A minibinder for a gamma-glutamylcyclotransferase family protein

The target is a gamma-glutamylcyclotransferase family protein from Halomonadaceae, or possibly one domain of it. The site is a patch of strands and adjoining loops, where nonpolar side chains lie among polar and charged ones.

Target sequence: MPHLLFVYGTLKRGFANHAGYLGEAEFLDLAVTCEPFPLVLNGPRFSPVLVDAQGKGLKVQGELYRVDAPTLDELDRLERVNERDGYRRRRLAIADPSGQVRAAWSYLKPPSWVEDVRSEPMAVYDDDRYRPRPDA

Starting binder, 65 residues: SEEEIAELQSERDIVDGFLDMLERAQREDPGDPEIARRLRAQRRVFEAISQRLYELAGIFYRRRP

Modelled complex:
Amino acid sequence: MPHLLFVYGTLKRGFANHAGYLGEAEFLDLAVTCEPFPLVLNGPRFSPVLVDAQGKGLKVQGELYRVDAPTLDELDRLERVNERDGYRRRRLAIADPSGQVRAAWSYLKPPSWVEDVRSEPMAVYDDDRYRPRPDA
Amino acid sequence: SEEEIAELQSERDIVDGFLDMLERAQREDPGDPEIARRLRAQRRVFEAISQRLYELAGIFYRRRP
């Protein structure tokens, strides 16, 4: 069963993690979250983080992909799903440029997991200071 | 109406963000015809919204280069 994935950060085309994880995935369209969420830079690695505080921040813009289950499993490992220094995967209501709404997976952090915020909330992530997590 | 103007401004802001994303993508892959096609489509939407805002309220907005 194919999965829909909404990406807002380093997995977007032209950012650090795109080629390695989504380079062969089917790009479907540009997209925006139907509800506002805080998108901020977090920590010394300037990681873009979508905070699971629906109704706060701005409607967040990103990209929508079709991915298979192996790709989603690999992304869960990249995002360290359910670990305190990682994310939780959640379905969001996402609109394409025509206004068509679909449910898509995305990676968010609970607000209590977010420390060291280094930006105002943003609609579009376009910062180049991101540093990948060291291997270990 | 004020409500209609505010909604159009919100839609314009979203399209503006999509154009920013596509312009970055084009810099990374200048020859991709799909990026070019989407840029043209989003530019047309931006122009239509801008024209409507001008007709309703005299509002003028230009994207920065």

All structures and effects on binding described here are predictions, not measurements, and may be mistaken.

In the starting model, the binder's first helix lays I14, F18, M21 and L22 against a surface that includes target L30, V32 and Q61. From the second helix, binder R38 forms a salt bridge with target D29. Each variant changes the parent, meaning the best binder so far, and is compared with it.

L22->D + E28->K gives a poorer predicted binder. In the parent's first helix, L22 rests on target L30, while E28 only grazes target G14. The variant cannot be placed reliably on the target. A carboxylate probably suits L30 less well than a leucine does, though the charge reversal at 28 may also matter.

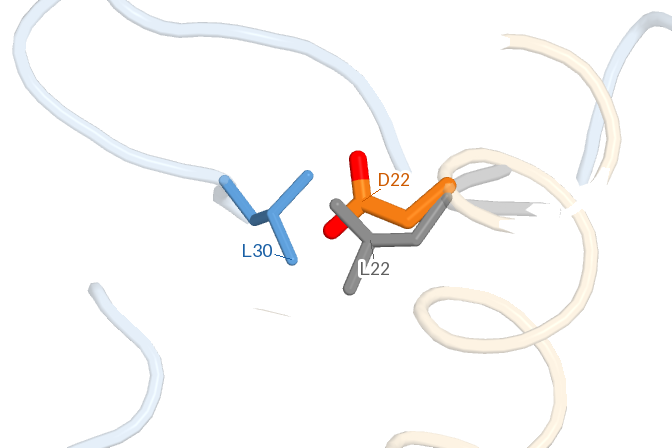
L22->D near target L30, overlaid on the parent's pose, with the old side chain gray, the new one orange and target residues blue. Dashes in these pictures mark polar contacts in a single prediction; the text counts only contacts that most of the models share.

Q42->Y, in the second helix, leaves predicted affinity about the same, and the parent stays. The glutamine makes only marginal contact with target P97. With tyrosine the binding geometry is uncertain, so contacts do not explain the tie.

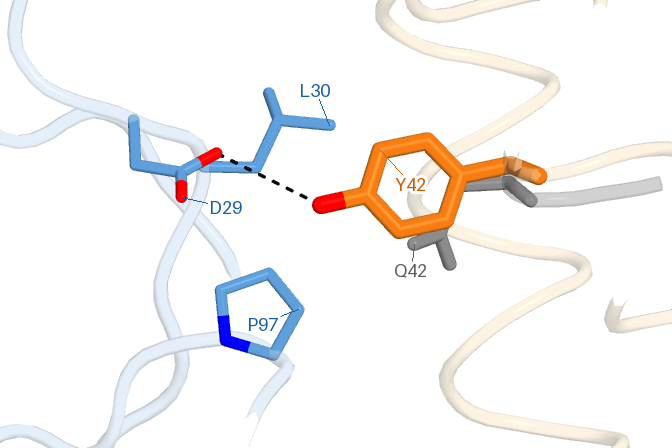
Q42->Y with target D29, L30 and P97.

With F18->R + R24->S, predicted affinity decreases. Binder F18 covers target L30, A31, V32, Q61 and P97. Binder R24 forms a salt bridge with target D126, lies against F15 and hydrogen bonds to the backbone of G14. No dependable complex emerges, and either a charge on the nonpolar patch or the loss of arginine's reach at 24 could be responsible.

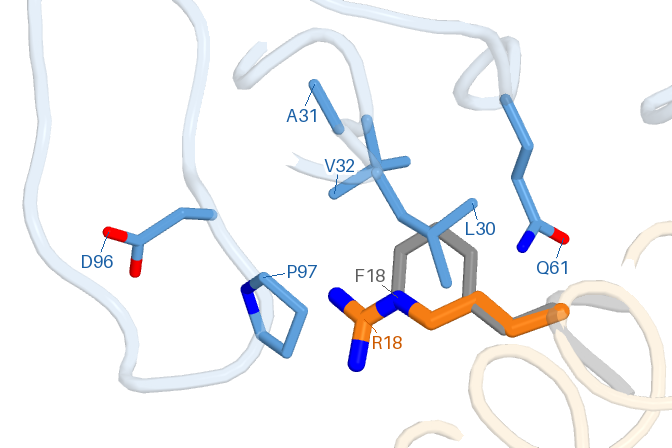
F18->R on the parent's pose, among target L30, A31, V32, Q61, D96 and P97.

G17->A is predicted to bind much more tightly and becomes the parent. Glycine, in the first helix, scarcely reaches target Q61 and V124, whereas alanine packs against V32 and Q61. The binder shifts, so that its S10 hydrogen bonds to target K59 and its D13 leans on the same lysine. In exchange, I14 loses a backbone hydrogen bond to target Q61, F18 leaves Q61, and M21 leaves target G62. The methyl group plausibly fills a small gap, and alanine also favors a helix more than glycine does.

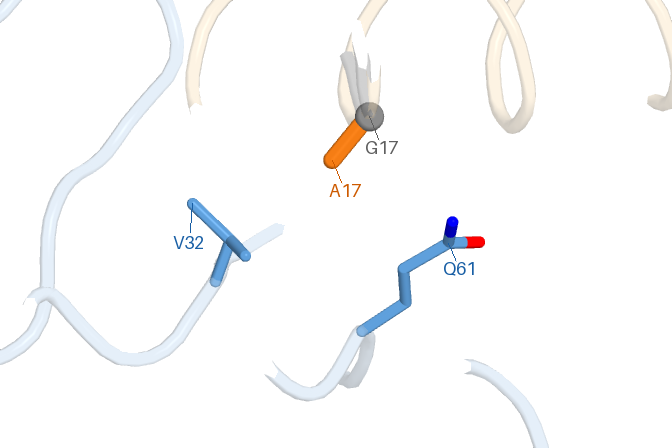
G17->A beside target V32 and Q61, with the old binder overlaid on the new pose.

D13->R + A17->H comes out far behind in the prediction. The parent's contacts, D13 with target K59 and A17 with target V32 and Q61, give way to an ill-defined complex. Arginine may be repelled by the lysine, and histidine may be too bulky for the space alanine occupies.

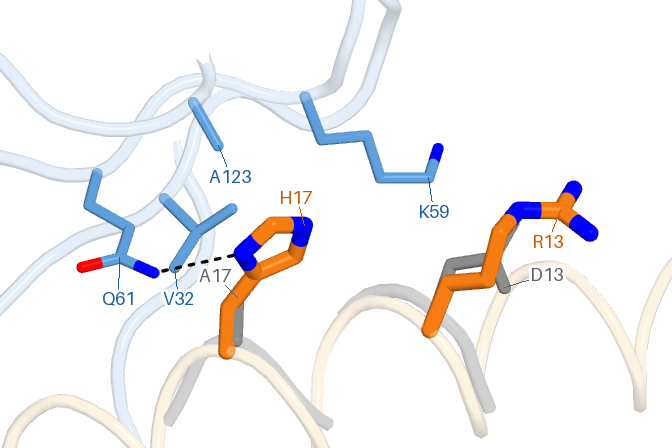
D13->R + A17->H with target V32, K59, Q61 and A123.

F18->E + D20->A is a much poorer predicted binder. The F18 ring now spans target L30, A31, V32, A95, D96 and P97, while nearby binder D20 merely brushes target Q61. The variant finds no convincing placement. Trading that broad aromatic contact for a charge is the likelier cause, although the two changes are not separated.

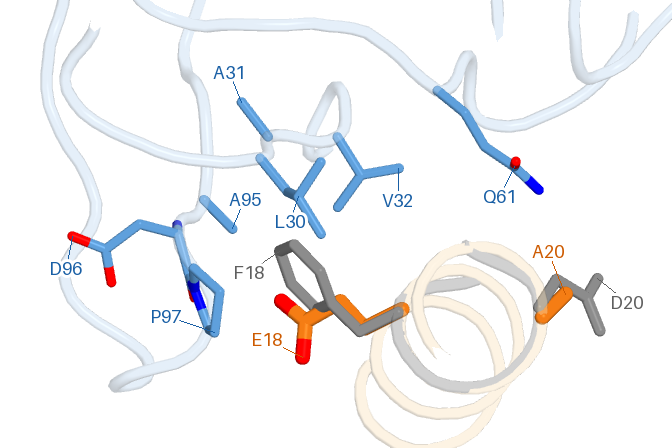
F18->E + D20->A on the parent's pose, with target L30 to V32, Q61 and A95 to P97.

For A17->E + L22->R, predicted affinity decreases sharply. Two nonpolar side chains, one against target V32 and Q61 and the other against L30, become longer and charged, and the model no longer settles on an arrangement. Crowding and the cost of stripping water from the charges could both contribute.

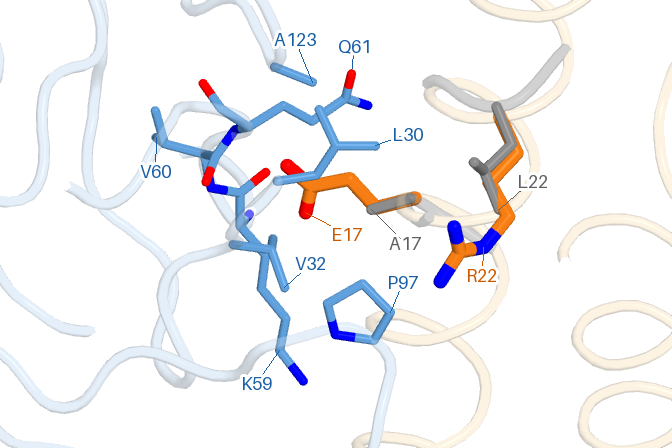
A17->E + L22->R on the parent's pose, with target residues including L30, V32 and Q61.

L22->A is predicted to bind more weakly. Leucine reaches target L30, but alanine keeps no regular contact with the target. Binder I14 gains a contact with target A95, apparently too little to compensate. This single change suggests that leucine's nonpolar reach is useful at 22.

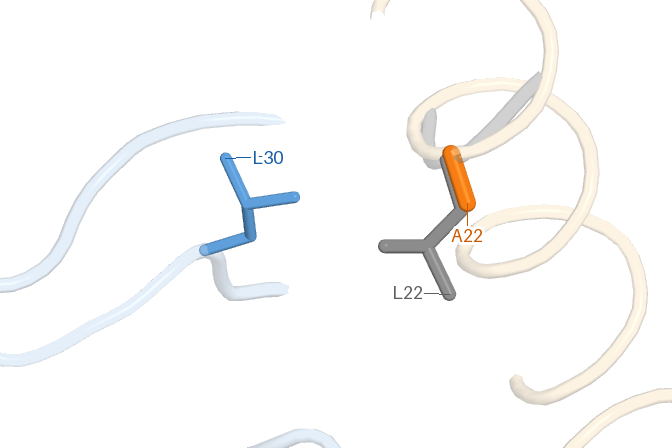
L22->A beside target L30.

With V45->R, predicted affinity increases, and the change is carried forward alongside A17. Valine at this second-helix position has no lasting contact with the target, while arginine hydrogen bonds to the backbone of target P97. Proline's backbone offers a carbonyl acceptor but no donor, so a long side chain tipped with donors seems a natural partner.

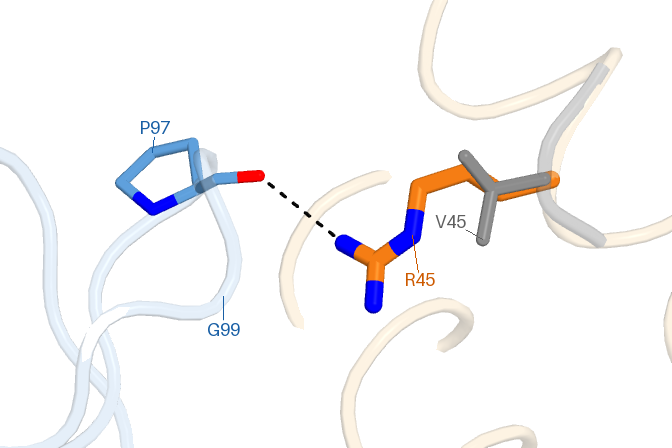
V45->R with target P97 and G99.

A17->L makes a far poorer predicted binder. Alanine sits against target V32 and Q61, and with leucine in its place the binder has no reliable docked position. Both residues are nonpolar and comfortable in helices, so size is the likely problem: the helix seems to pass too close to the strands to admit leucine.

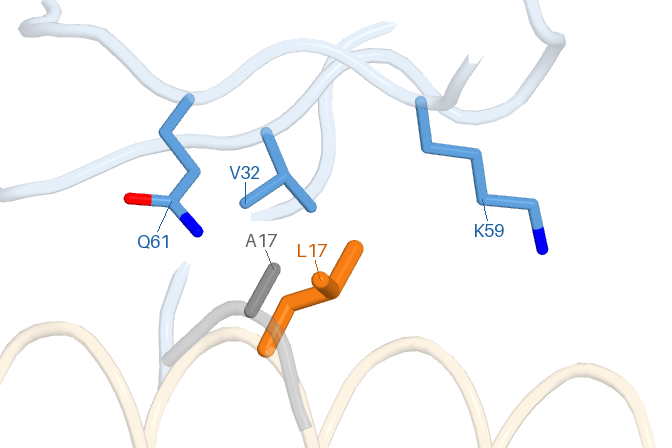
A17->L with target V32, K59 and Q61.

M21->V is predicted to bind far more weakly. Methionine lies across target L30 and Q61, and the valine variant yields no trustworthy complex. Valine is shorter and branches next to the backbone, so it may both fall short of those residues and destabilize the helix. Being nonpolar does not appear to be enough here.

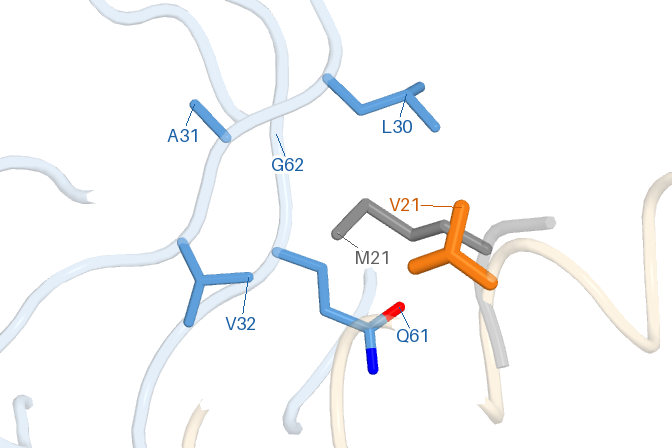
M21->V with target L30, A31, V32, Q61 and G62.

F18->Y + R45->M falls far behind in the prediction, and its placement is uncertain. Tyrosine adds a hydroxyl to the ring that nestles between target L30 to V32 and A95 to P97, where there may be no room or partner for it. Methionine cannot reproduce arginine's hydrogen bond to target P97. The loss therefore cannot be assigned to the hydroxyl alone.

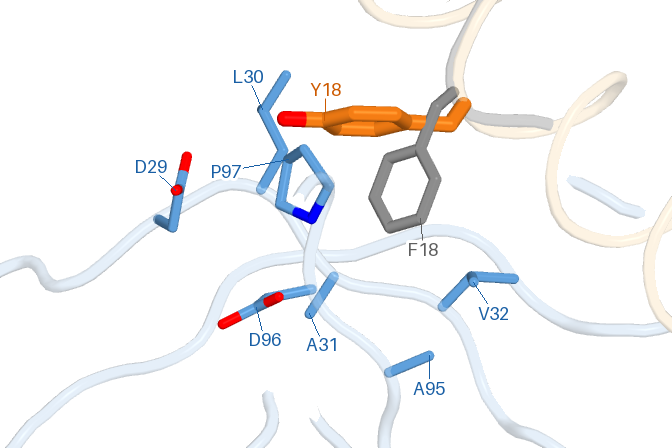
F18->Y on the parent's pose, with target D29 to V32 and A95 to P97.

A17->G + Q42->N is a poorer predicted binder. Without the methyl group, position 17 only skims target V32 and Q61. Asparagine preserves the hydrogen bond that Q42 makes to the backbone of target P97 in this parent. Elsewhere, binder D20 gains a hydrogen bond to target Q61, and binder R38 loses its contact with P97. Looser packing at either spot might account for the decline.

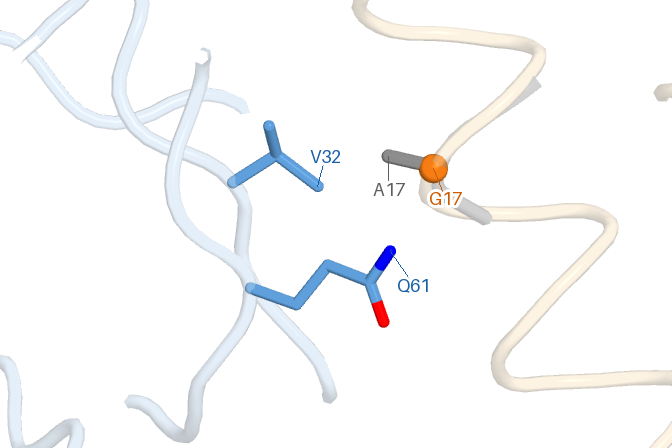
A17->G beside target V32 and Q61.

Predicted affinity decreases greatly with M21->Y + Q42->R. The parent has M21 against target L30 and Q61, and Q42 bonded to the backbone of target P97, but the variant has no well-defined binding mode. A rigid ring may fit badly where flexible methionine lies. Arginine can still donate hydrogen bonds, though its length or charge may be unsuitable at 42.

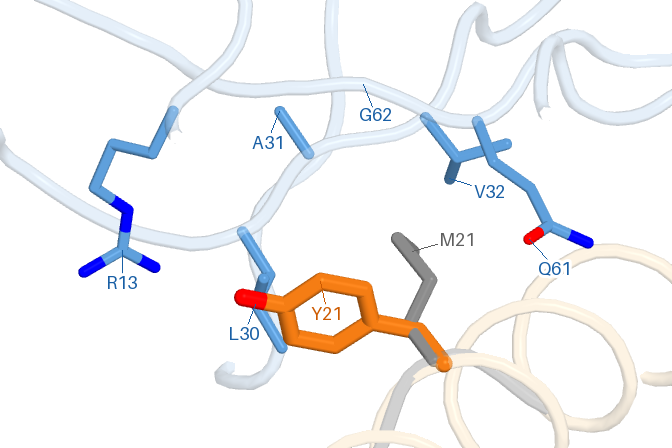
M21->Y on the parent's pose, with target R13, L30 to V32, Q61 and G62.

R24->Y comes out behind in the prediction. In this parent, arginine makes only glancing contact with target Q61 and V124, and tyrosine holds no consistent contact at all. So small a difference explains little, although the flexibility or charge of arginine may be useful at this edge of the interface.

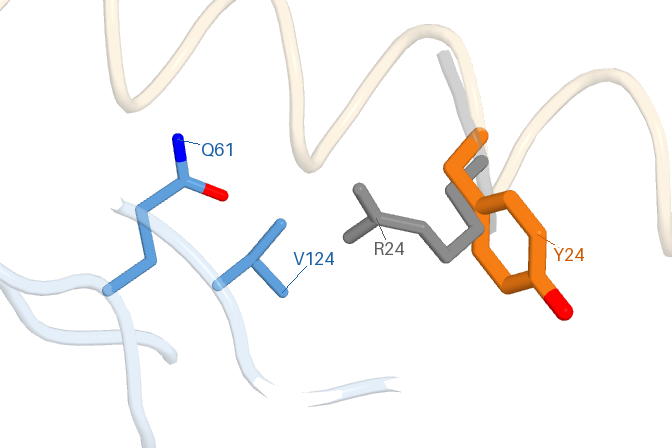
R24->Y with target Q61 and V124.

A17->G + E28->R is a better predicted binder, and both changes are kept. Glycine again gives up most of alanine's contact with target V32 and Q61, and neither residue at 28 engages the target steadily. The gains lie elsewhere: binder I14 meets target A95, D20 hydrogen bonds to target Q61, and R24 settles against target V124. The charge reversal may help indirectly, perhaps by repositioning R24 one helical turn away, but neither change is tested alone on this parent.

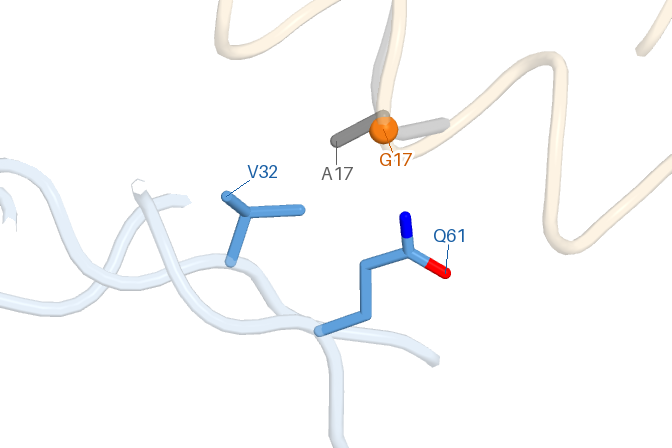
A17->G with target V32 and Q61.

This last variant is the best overall and is predicted to bind far more tightly than the start. Because position 17 has returned to glycine, its only net changes are E28->R + V45->R.

Final binder: SEEEIAELQSERDIVDGFLDMLERAQRRDPGDPEIARRLRAQRRRFEAISQRLYELAGIFYRRRP

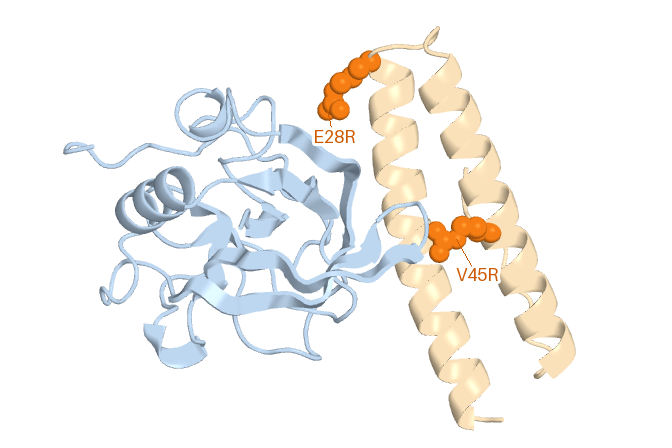
The final complex, with the target pale blue, the binder pale orange and the side chains that differ from the start as orange spheres.

The final interface is modelled with confidence, and the predictions favor a nonpolar center on the binder's first helix. Phenylalanine at 18 spans target L30 to V32 and A95 to P97, flexible methionine at 21 covers L30 and Q61, and leucine at 22 reaches L30. Binder I14, which is never varied, extends this face toward target V32, K59 and A95. Position 17 does best when small. Alanine is far ahead in the one isolated comparison with glycine, yet glycine serves in the best design, together with R28.

Around that center, the predictions favor polar partners for the target's polar groups. Binder S10 and D13 meet target K59, D20 and R24 hydrogen bond to target Q61, and R38 pairs with target D29. Donors at binder positions 42 and 45, glutamine and arginine, address the backbone of target P97.

The single changes argue against bulk at 17, a short branched residue at 21, truncation at 22 and tyrosine at 24. The paired changes suggest, less firmly, avoiding charges at 17, 18 and 22 and tyrosine at 18 or 21.